The starting design is an antibody Fv that sits across helices and strands of a Burkholderiaceae transcriptional regulator. None of these binders has been made or tested, so all structures and binding effects are predictions.

Target sequence: MNRTIRYKGYEVAPAAARLPNGLFAANLTIEKASGGPSSHAVSFDAIDFFFEEEHALAYASRWGRLWVDTHA

Starting design: VH: QVQLVQSGAEVKKPGASVKVSCKASGYTLSDYITHWVRQAPGQGLEWMGYIDPELDLIKYNEKFKGKATMTSDTSASTAYMELSSLRSDDTAVYYCARSEVLKPALDYWGQGTTVTVSS VL: DIVMTQSPSTLSASVGDRVTITCKASQSVYRNLAWYQQKPGKAPKLLISDASTLQSGVPSRFSGSGSGTEFTLTISSLQPDDFATYFCQQYWGLTATFGQGTKLEIK

Predicted complex (target, then binder):
């Protein structure tokens, strides 16, 4: 399940990708919430790896908010 | 000003446990990731895992699951690592180190805590 | 785990020399690589993050390059303070791993 949040004008979309070995990769997509054609979407694959899906989602969410705070 | 100060050297017998502390100053502990790294005598560096105090999220190197237990006390600005069921090959220097959430490189290190396990 | 192999294991050099240390990963780590300096009895010190980003306070004679599986640390003109052991570290995989170290000795 993906839990997209709206944070300071951005859509922060954390995801947990299940790997063949049973681990979860913390993934993230960030884009402006303006709704027009966007040249500012960024994706981060495998920020970190976790045994539990909810840990991957929580970590990616924290990572994404901090990224917006430091790059927006 | 950023500083990590670790507890002093420990000498233990096989089967005992030890708890190493890492007191952070110059920053808020829960804003950063605290890692633990060991270095056996004359050997290289080995990453043991990390704790994210804000999320209360611990990630262990699988090699150390069951051996190491990482905790933190943010009100005391201190991270801890406990080693259980000590064996002679647990003899090493144990470092705490921090990273930024966005940059996982270890930018500040504690001075190290020597743990010696001998019969 | 991703194995990091450094070469050489020991390097003898003189003050003023240009020194290059290499680090090879068993699989791509992209640019998720750091270099550390460690002197006897001391904690490691971060020199370079993200393959090539020099840490604040680190002399500009240090530089890093590479991506994927092969990385280099270069000291352009060796100074007396640079004799130490150097480690690379990858932080891409499930388990962060260090290279075995390169001891840089005075000749």
């Amino acid at each position: 399940m993906n839990r997209t949040i709206r944070y300071k004008g951005y859509e922060v979309a954390p995801a947990a990708a299940r790997l063949p070995n049973g681990l979860f990769a913390a993934n993230l997509t960030i884009e402006k919430a303006s709704g027009g054609p966007s040249s500012h979407a960024v994706s981060f694959d495998a920020i970190d790896f976790f045994f539990e899906e909810e840990h991957a989602l929580a970590y990616a969410s924290r990572w994404g908010r901090l990224w917006v705070d430091t790059h927006a | 000003q950023v500083q990590l100060v670790q507890s002093g050297a420990e000498v233990k017998k096989p089967g005992a446990s030890v708890k190493v502390s890492c007191k952070a100053s110059g920053y808020t502990l829960s804003d950063y990731i605290t890692h633990w790294v060991r270095q056996a005598p004359g050997q290289g560096l080995e990453w043991m895992g990390y704790i994210d105090p804000e999320l209360d999220l611990i990630k262990y190197n699988e090699k150390f699951k069951g051996k190491a237990t990482m905790t933190s006390d943010t009100s005391a600005s201190t991270a801890y690592m406990e080693l259980s069921s000590l064996r002679s090959d647990d003899t090493a220097v144990y470092y705490c180190a921090r990273s930024e959430v966005l940059k996982p490189a270890l930018d500040y290190w504690g001075q190290g805590t020597t743990v010696t396990v001998s019969s | 785990d991703i194995v990091m192999t450094q070469s050489p294991s020991t390097l003898s050099a003189s003050v003023g020399d240009r020194v290059t240390i290499t680090c090879k990963a068993s699989q791509s780590v992209y640019r998720n690589l750091a270099w550390y300096q460690q002197k006897p009895g001391k904690a490691p010190k971060l020199l370079i993050s993200d393959a090539s980003t020099l840490q604040s306070g680190v002399p500009s004679r240090f530089s890093g390059s590479g991506s994927g599986t092969e990385f280099t640390l270069t000291i352009s003109s060796l100074q007396p303070d640079d004799f130490a052991t150097y480690f690379c570290q990858q932080y891409w995989g499930l388990t962060a791993t260090f290279g075995q170290g390169t001891k840089l000795e005075i000749k």

Numbering is sequential along each chain. Heavy-chain CDR-H2 reaches from the target's Asp48 to its Arg62, with leucines covering the largely aromatic surface between them. In CDR-H3, heavy-chain Val101 and Leu102 lie against the target helix around Trp63 and Leu66. Light-chain CDR-L3 meets the target's Leu23, Ala46 and Phe49.

The first mutant changes heavy-chain glutamate 54 to tyrosine and light-chain leucine 94 to phenylalanine. Glu54 forms a salt bridge with the target's Arg62, and Leu94 rests on its Leu23 and Phe49. Should these edits be made, predicted recognition of the target improves greatly. Tyr54 stays against Arg62 without the salt bridge, and Phe94 also reaches target Phe51, while heavy-chain Lys59 loses its packing against Asp48. Broader aromatic contact may explain the gain, though neither edit is isolated. This mutant becomes the parent sequence, on which further edits are made.

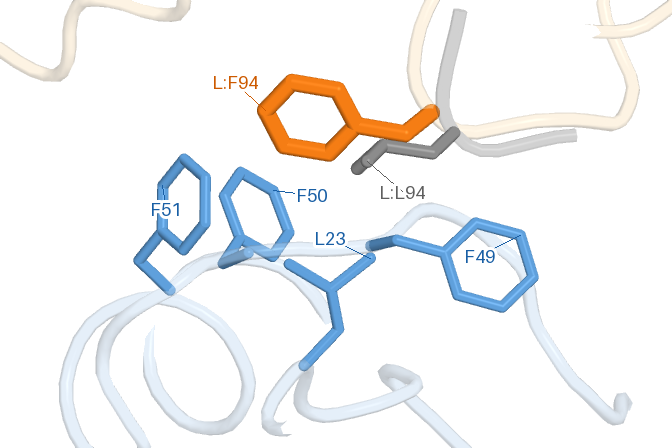
Light-chain leucine 94 to phenylalanine, with the old side chain gray, the new one orange, and target Leu23, Phe49, Phe50 and Phe51 blue. Only one of the repeated predictions is pictured each time, with dashes for its possible hydrogen bonds; the description keeps to bonds found in a majority of the models.

Next come light-chain tyrosine 30 to lysine and threonine 53 to lysine, at positions with no consistent target contact. This mutant is likely to bind far less avidly than the parent sequence. It has no reliable placement on the target, and the old contacts do not explain why.

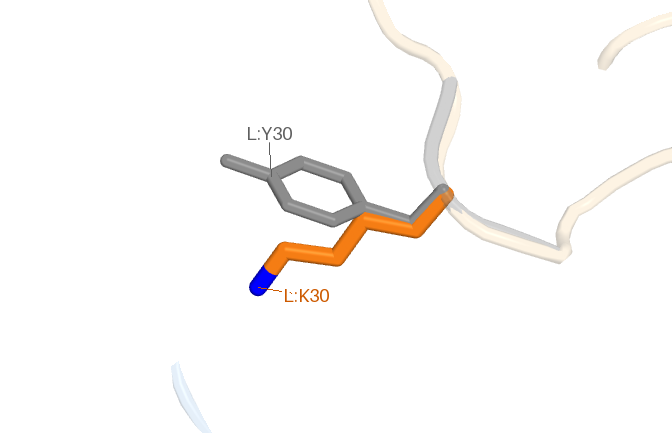
Light-chain tyrosine 30 to lysine, overlaid on the parent pose, with no target residue near enough to draw.

Let's talk about heavy-chain isoleucine 33 to leucine, with light-chain tryptophan 92 to phenylalanine and phenylalanine 94 to glutamine. Ile33 grazes the target's Tyr59 and Arg62, Trp92 touches its Ala46, and Phe94 covers its Leu23, Phe49 and Phe51. The combination badly hurts predicted binding and leaves the pose uncertain. Polar glutamine may be a poor match for that hydrophobic patch.

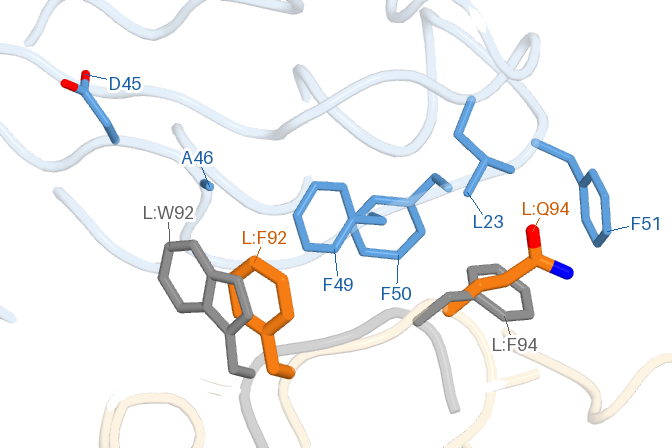
Light-chain phenylalanine 94 to glutamine and tryptophan 92 to phenylalanine, beside target Leu23, Ala46, Phe49 and Phe51.

Heavy-chain leucine 106 to methionine and light-chain threonine 95 to tyrosine replace residues that make no lasting contact with the target. Should both be made, recognition is expected to deteriorate sharply. No dependable pose emerges. Contacts offer no explanation, although the edits might disturb the shapes of CDR-H3 and CDR-L3.

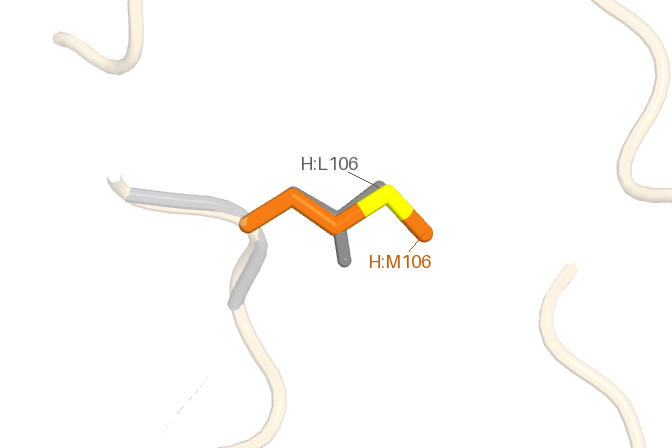
Heavy-chain leucine 106 to methionine, overlaid on the parent pose, with no target residue within drawing range.

Another mutant combines heavy-chain serine 30 to methionine and aspartate 52 to glutamate with light-chain phenylalanine 94 to leucine. Ser30 has a backbone hydrogen bond to target Arg62, Asp52 forms a salt bridge with it, and Phe94 covers the hydrophobic patch. The mutant is likely to bind much less avidly than the parent sequence. Its placement is uncertain, but the longer glutamate may fit poorly against Arg62 despite keeping the charge.

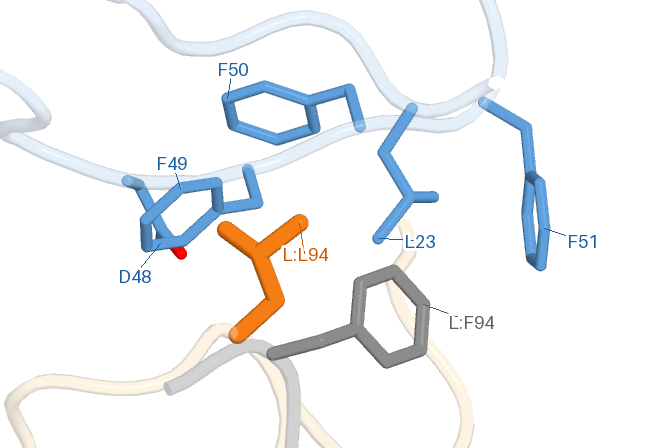
Light-chain phenylalanine 94 to leucine, overlaid on the parent pose near target Leu23, Phe49 and Phe51.

Consider heavy-chain isoleucine 33 to leucine and glutamate 100 to glutamine, with light-chain alanine 96 to arginine. Ile33 brushes the target's Tyr59 and Arg62, while the others have no regular contact. Together the edits greatly help predicted binding. Arg96 forms a salt bridge with target Asp48, Leu33 only skims Tyr59, and Gln100 still has no steady partner on the target. The new charge pair is the most plausible cause, though it is not tried alone. All three edits enter the parent sequence.

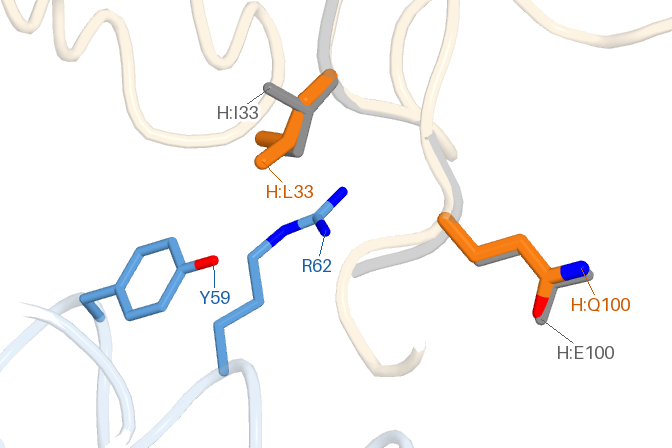
Heavy-chain isoleucine 33 to leucine and glutamate 100 to glutamine, with target Tyr59 and Arg62.

The next edits are heavy-chain tyrosine 54 to glutamate and lysine 59 to asparagine. Tyr54 leans on target Arg62, while Lys59 pairs with target Asp48 and hydrogen-bonds to the backbone of Phe49. Should they be made, modelled recognition deteriorates greatly. Glu54 touches Arg62 without regaining its salt bridge. Asn59 keeps the backbone bond and touches target Phe50, but offers Asp48 only a hydrogen bond. Heavy-chain Tyr50 and Lys65 gain contacts, whereas heavy-chain Val101 loses its bond to target Trp63 and light-chain Trp92 leaves Ala46 and Phe49. The lost charge pair and a shifted fit may both contribute.

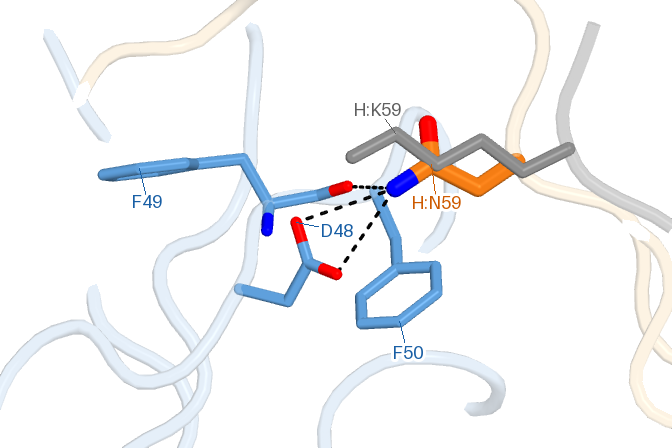
Heavy-chain lysine 59 to asparagine, with target Asp48, Phe49 and Phe50.

Light-chain phenylalanine 94 to leucine and arginine 96 to alanine alter the residues facing the target's hydrophobic patch and Asp48, respectively. This mutant is expected to bind far less avidly than the parent sequence. Leu94 still covers the patch and heavy-chain Leu57 gains contact with target Tyr59, but Ala96 has no hold on Asp48. The missing salt bridge is the likelier cause.

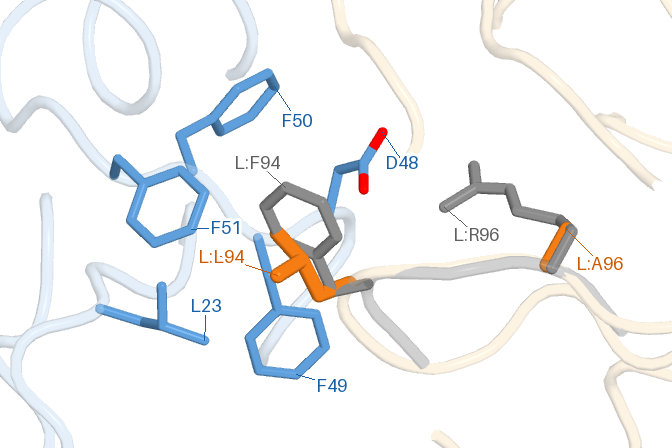
Light-chain phenylalanine 94 to leucine and arginine 96 to alanine, with target Leu23, Asp48, Phe49 and Phe51.

Let's turn to heavy-chain serine 30 to tyrosine, leucine 33 to isoleucine and leucine 55 to glutamate. Ser30 bonds to the target's Arg62, Leu33 grazes its Tyr59, and Leu55 nestles against its Ala58, Tyr59 and Arg62. These edits hurt computed binding severely. Ile33 still grazes Tyr59, but Glu55 loses that residue. Tyr30 only brushes Arg62, the backbone bond passes to heavy-chain Asp31, and heavy-chain Asp52 no longer packs against the arginine. Placing a carboxylate in a seat suited to leucine is probably costly.

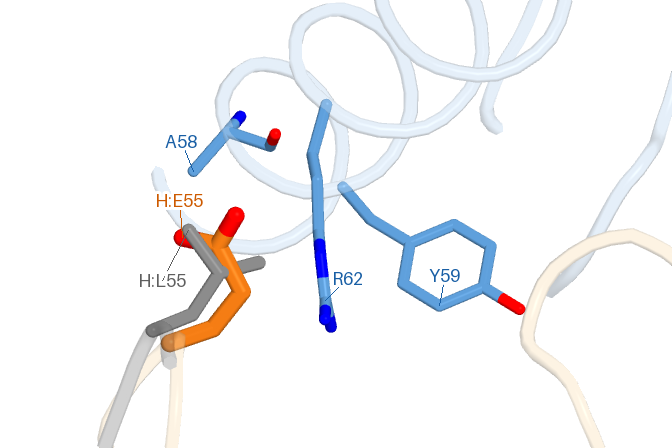
Heavy-chain leucine 55 to glutamate, with target Ala58, Tyr59 and Arg62.

Heavy-chain leucine 55 to tryptophan and valine 101 to phenylalanine put larger side chains against the helical surface. Leu55 touches target Ala58, Tyr59 and Arg62, and Val101 touches target Trp63 and Leu66. Should both be made, predicted recognition falls steeply. Trp55 retains only Ala58. Phe101 keeps Leu66 and the backbone bond to Trp63, but trades packing against Trp63 for Tyr59 and Arg62. Heavy-chain Asp52 loses its packing on Arg62, while light-chain Phe94 gains target Phe50. The rings may be too bulky to preserve the fit.

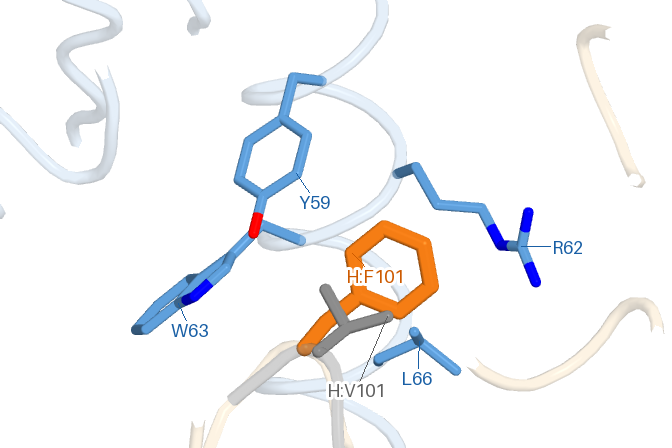
Heavy-chain valine 101 to phenylalanine, with target Tyr59, Arg62, Trp63 and Leu66.

The following mutant changes light-chain tryptophan 92 to tyrosine and phenylalanine 94 to leucine. In the parent sequence, Trp92 lies on target Ala46 and Phe49, and Phe94 on target Leu23, Phe49 and Phe51. The mutant is likely to bind about as well as the parent sequence, which stays unchanged. Both replacements keep the same partners, suggesting some latitude in size here. This also supports blaming the loss of light-chain Arg96 when Leu94 and Ala96 appear together.

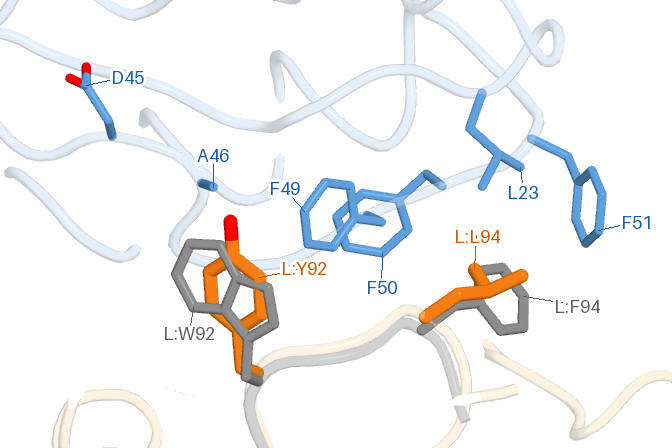
Light-chain phenylalanine 94 to leucine and tryptophan 92 to tyrosine, with target Leu23, Ala46, Phe49 and Phe51.

Let's talk about heavy-chain aspartate 52 to lysine and valine 101 to aspartate. Asp52 pairs with the target's Arg62, and Val101 sits against its Trp63 and Leu66. The edits greatly hurt predicted binding, and no trustworthy pose results. Lysine could repel Arg62, while aspartate would have to shed water to occupy a hydrophobic site.

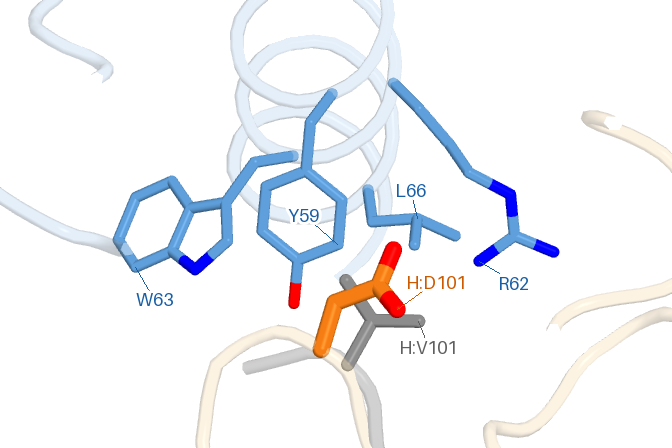
Heavy-chain valine 101 to aspartate, overlaid on the parent pose near target Tyr59, Arg62, Trp63 and Leu66.

Heavy-chain tyrosine 54 to asparagine comes with heavy-chain leucine 57 to arginine. Tyr54 rests on target Arg62, and Leu57 on target Phe50 and His55. Should these edits be made, recognition is expected to deteriorate greatly. The pose is unresolved, so any reason is tentative: asparagine offers less packing surface, and arginine brings a long, charged side chain to a leucine's site.

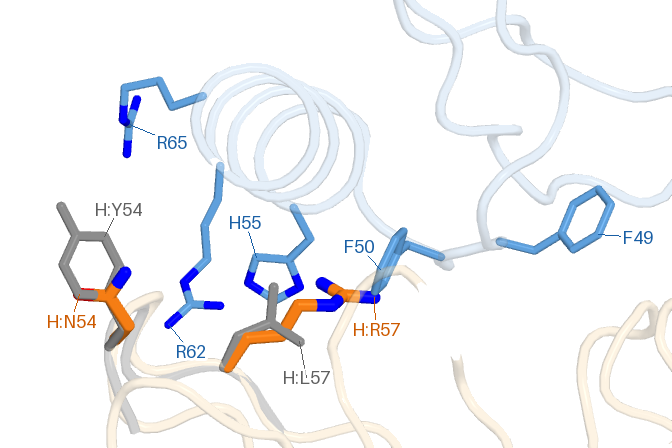
Heavy-chain leucine 57 to arginine and tyrosine 54 to asparagine, overlaid on the parent pose near target Phe50, His55 and Arg62.

A CDR-L3 mutant changes light-chain tryptophan 92 to phenylalanine, phenylalanine 94 to methionine and arginine 96 to tyrosine. The old residues meet the target's Ala46, hydrophobic patch and Asp48. It is likely to bind far less avidly than the parent sequence. Phe92 and Met94 preserve the packing partners, with Met94 adding target Phe50, while Tyr96 hydrogen-bonds to Asp48. A neutral hydrogen bond appears to be a poor substitute for the salt bridge, although the other edits may contribute.

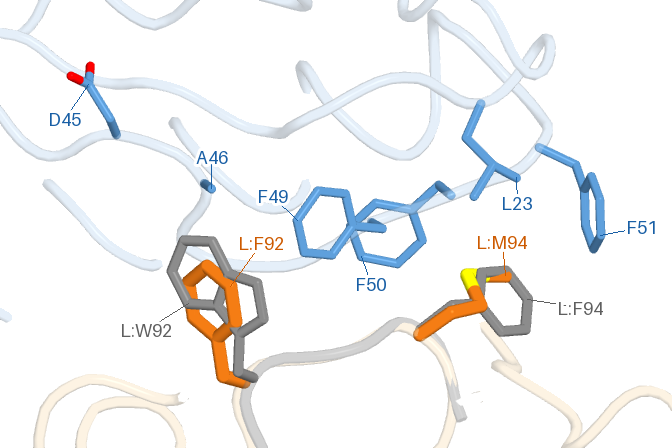
Light-chain phenylalanine 94 to methionine and tryptophan 92 to phenylalanine, with target Leu23, Ala46, Phe49, Phe50 and Phe51.

Consider heavy-chain aspartate 31 to isoleucine, aspartate 52 to glutamate and lysine 59 to serine. Asp31 skims target Arg62, Asp52 pairs with it, and Lys59 engages target Asp48 and the Phe49 backbone. The combination hurts modelled binding badly and gives no reliable placement. Serine cannot supply lysine's charge or reach, and Glu52 may again be too long, but the effects cannot be separated.

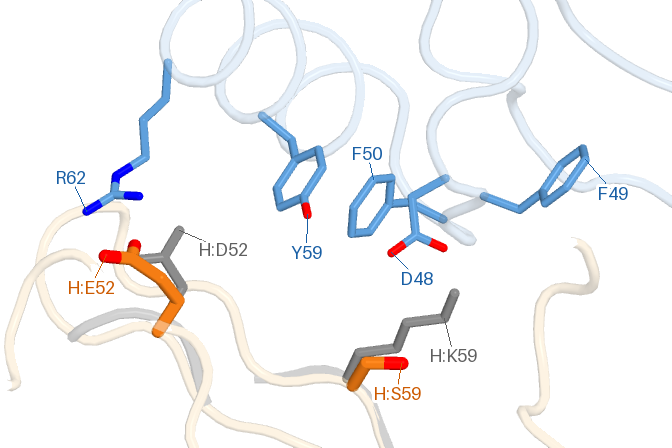
Heavy-chain lysine 59 to serine and aspartate 52 to glutamate, overlaid on the parent pose near target Asp48, Phe49 and Arg62.

The best design overall carries heavy-chain Leu33, Tyr54 and Gln100 with light-chain Phe94 and Arg96. It is predicted to bind far better than the starting design, and its interface is modelled with confidence.

Final design: VH: QVQLVQSGAEVKKPGASVKVSCKASGYTLSDYLTHWVRQAPGQGLEWMGYIDPYLDLIKYNEKFKGKATMTSDTSASTAYMELSSLRSDDTAVYYCARSQVLKPALDYWGQGTTVTVSS VL: DIVMTQSPSTLSASVGDRVTITCKASQSVYRNLAWYQQKPGKAPKLLISDASTLQSGVPSRFSGSGSGTEFTLTISSLQPDDFATYFCQQYWGFTRTFGQGTKLEIK

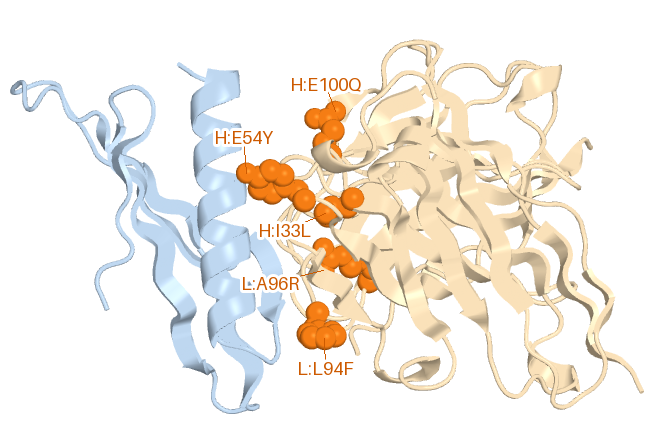
The final complex, with the target pale blue, the binder pale orange and the side chains that differ from the start as orange spheres.

The predictions favor a binder that meets the target's Asp48 and Arg62 with opposite charges and covers the hydrophobic surface around them. For Asp48, that means light-chain Arg96 and heavy-chain Lys59, supported by a hydrogen bond from heavy-chain Tyr50. For Arg62, it means the short acid of heavy-chain Asp52, with the ring of heavy-chain Tyr54 alongside and a backbone bond at heavy-chain Ser30.

The favored packing uses aliphatic side chains at heavy-chain 55, 57, 101 and 102, mainly against the helical surface. Light-chain 92 suits an aromatic and light-chain 94 a hydrophobic residue, with tyrosine and leucine together doing about as well as tryptophan and phenylalanine.

The predictions argue against neutralizing the partners of Asp48, lengthening heavy-chain Asp52 or reversing its charge, putting polar or charged groups in hydrophobic seats, and enlarging heavy-chain 55 and 101 together. Even loop residues without target contacts deserve caution. Because every mutant combines edits, each of these positional preferences remains an inference.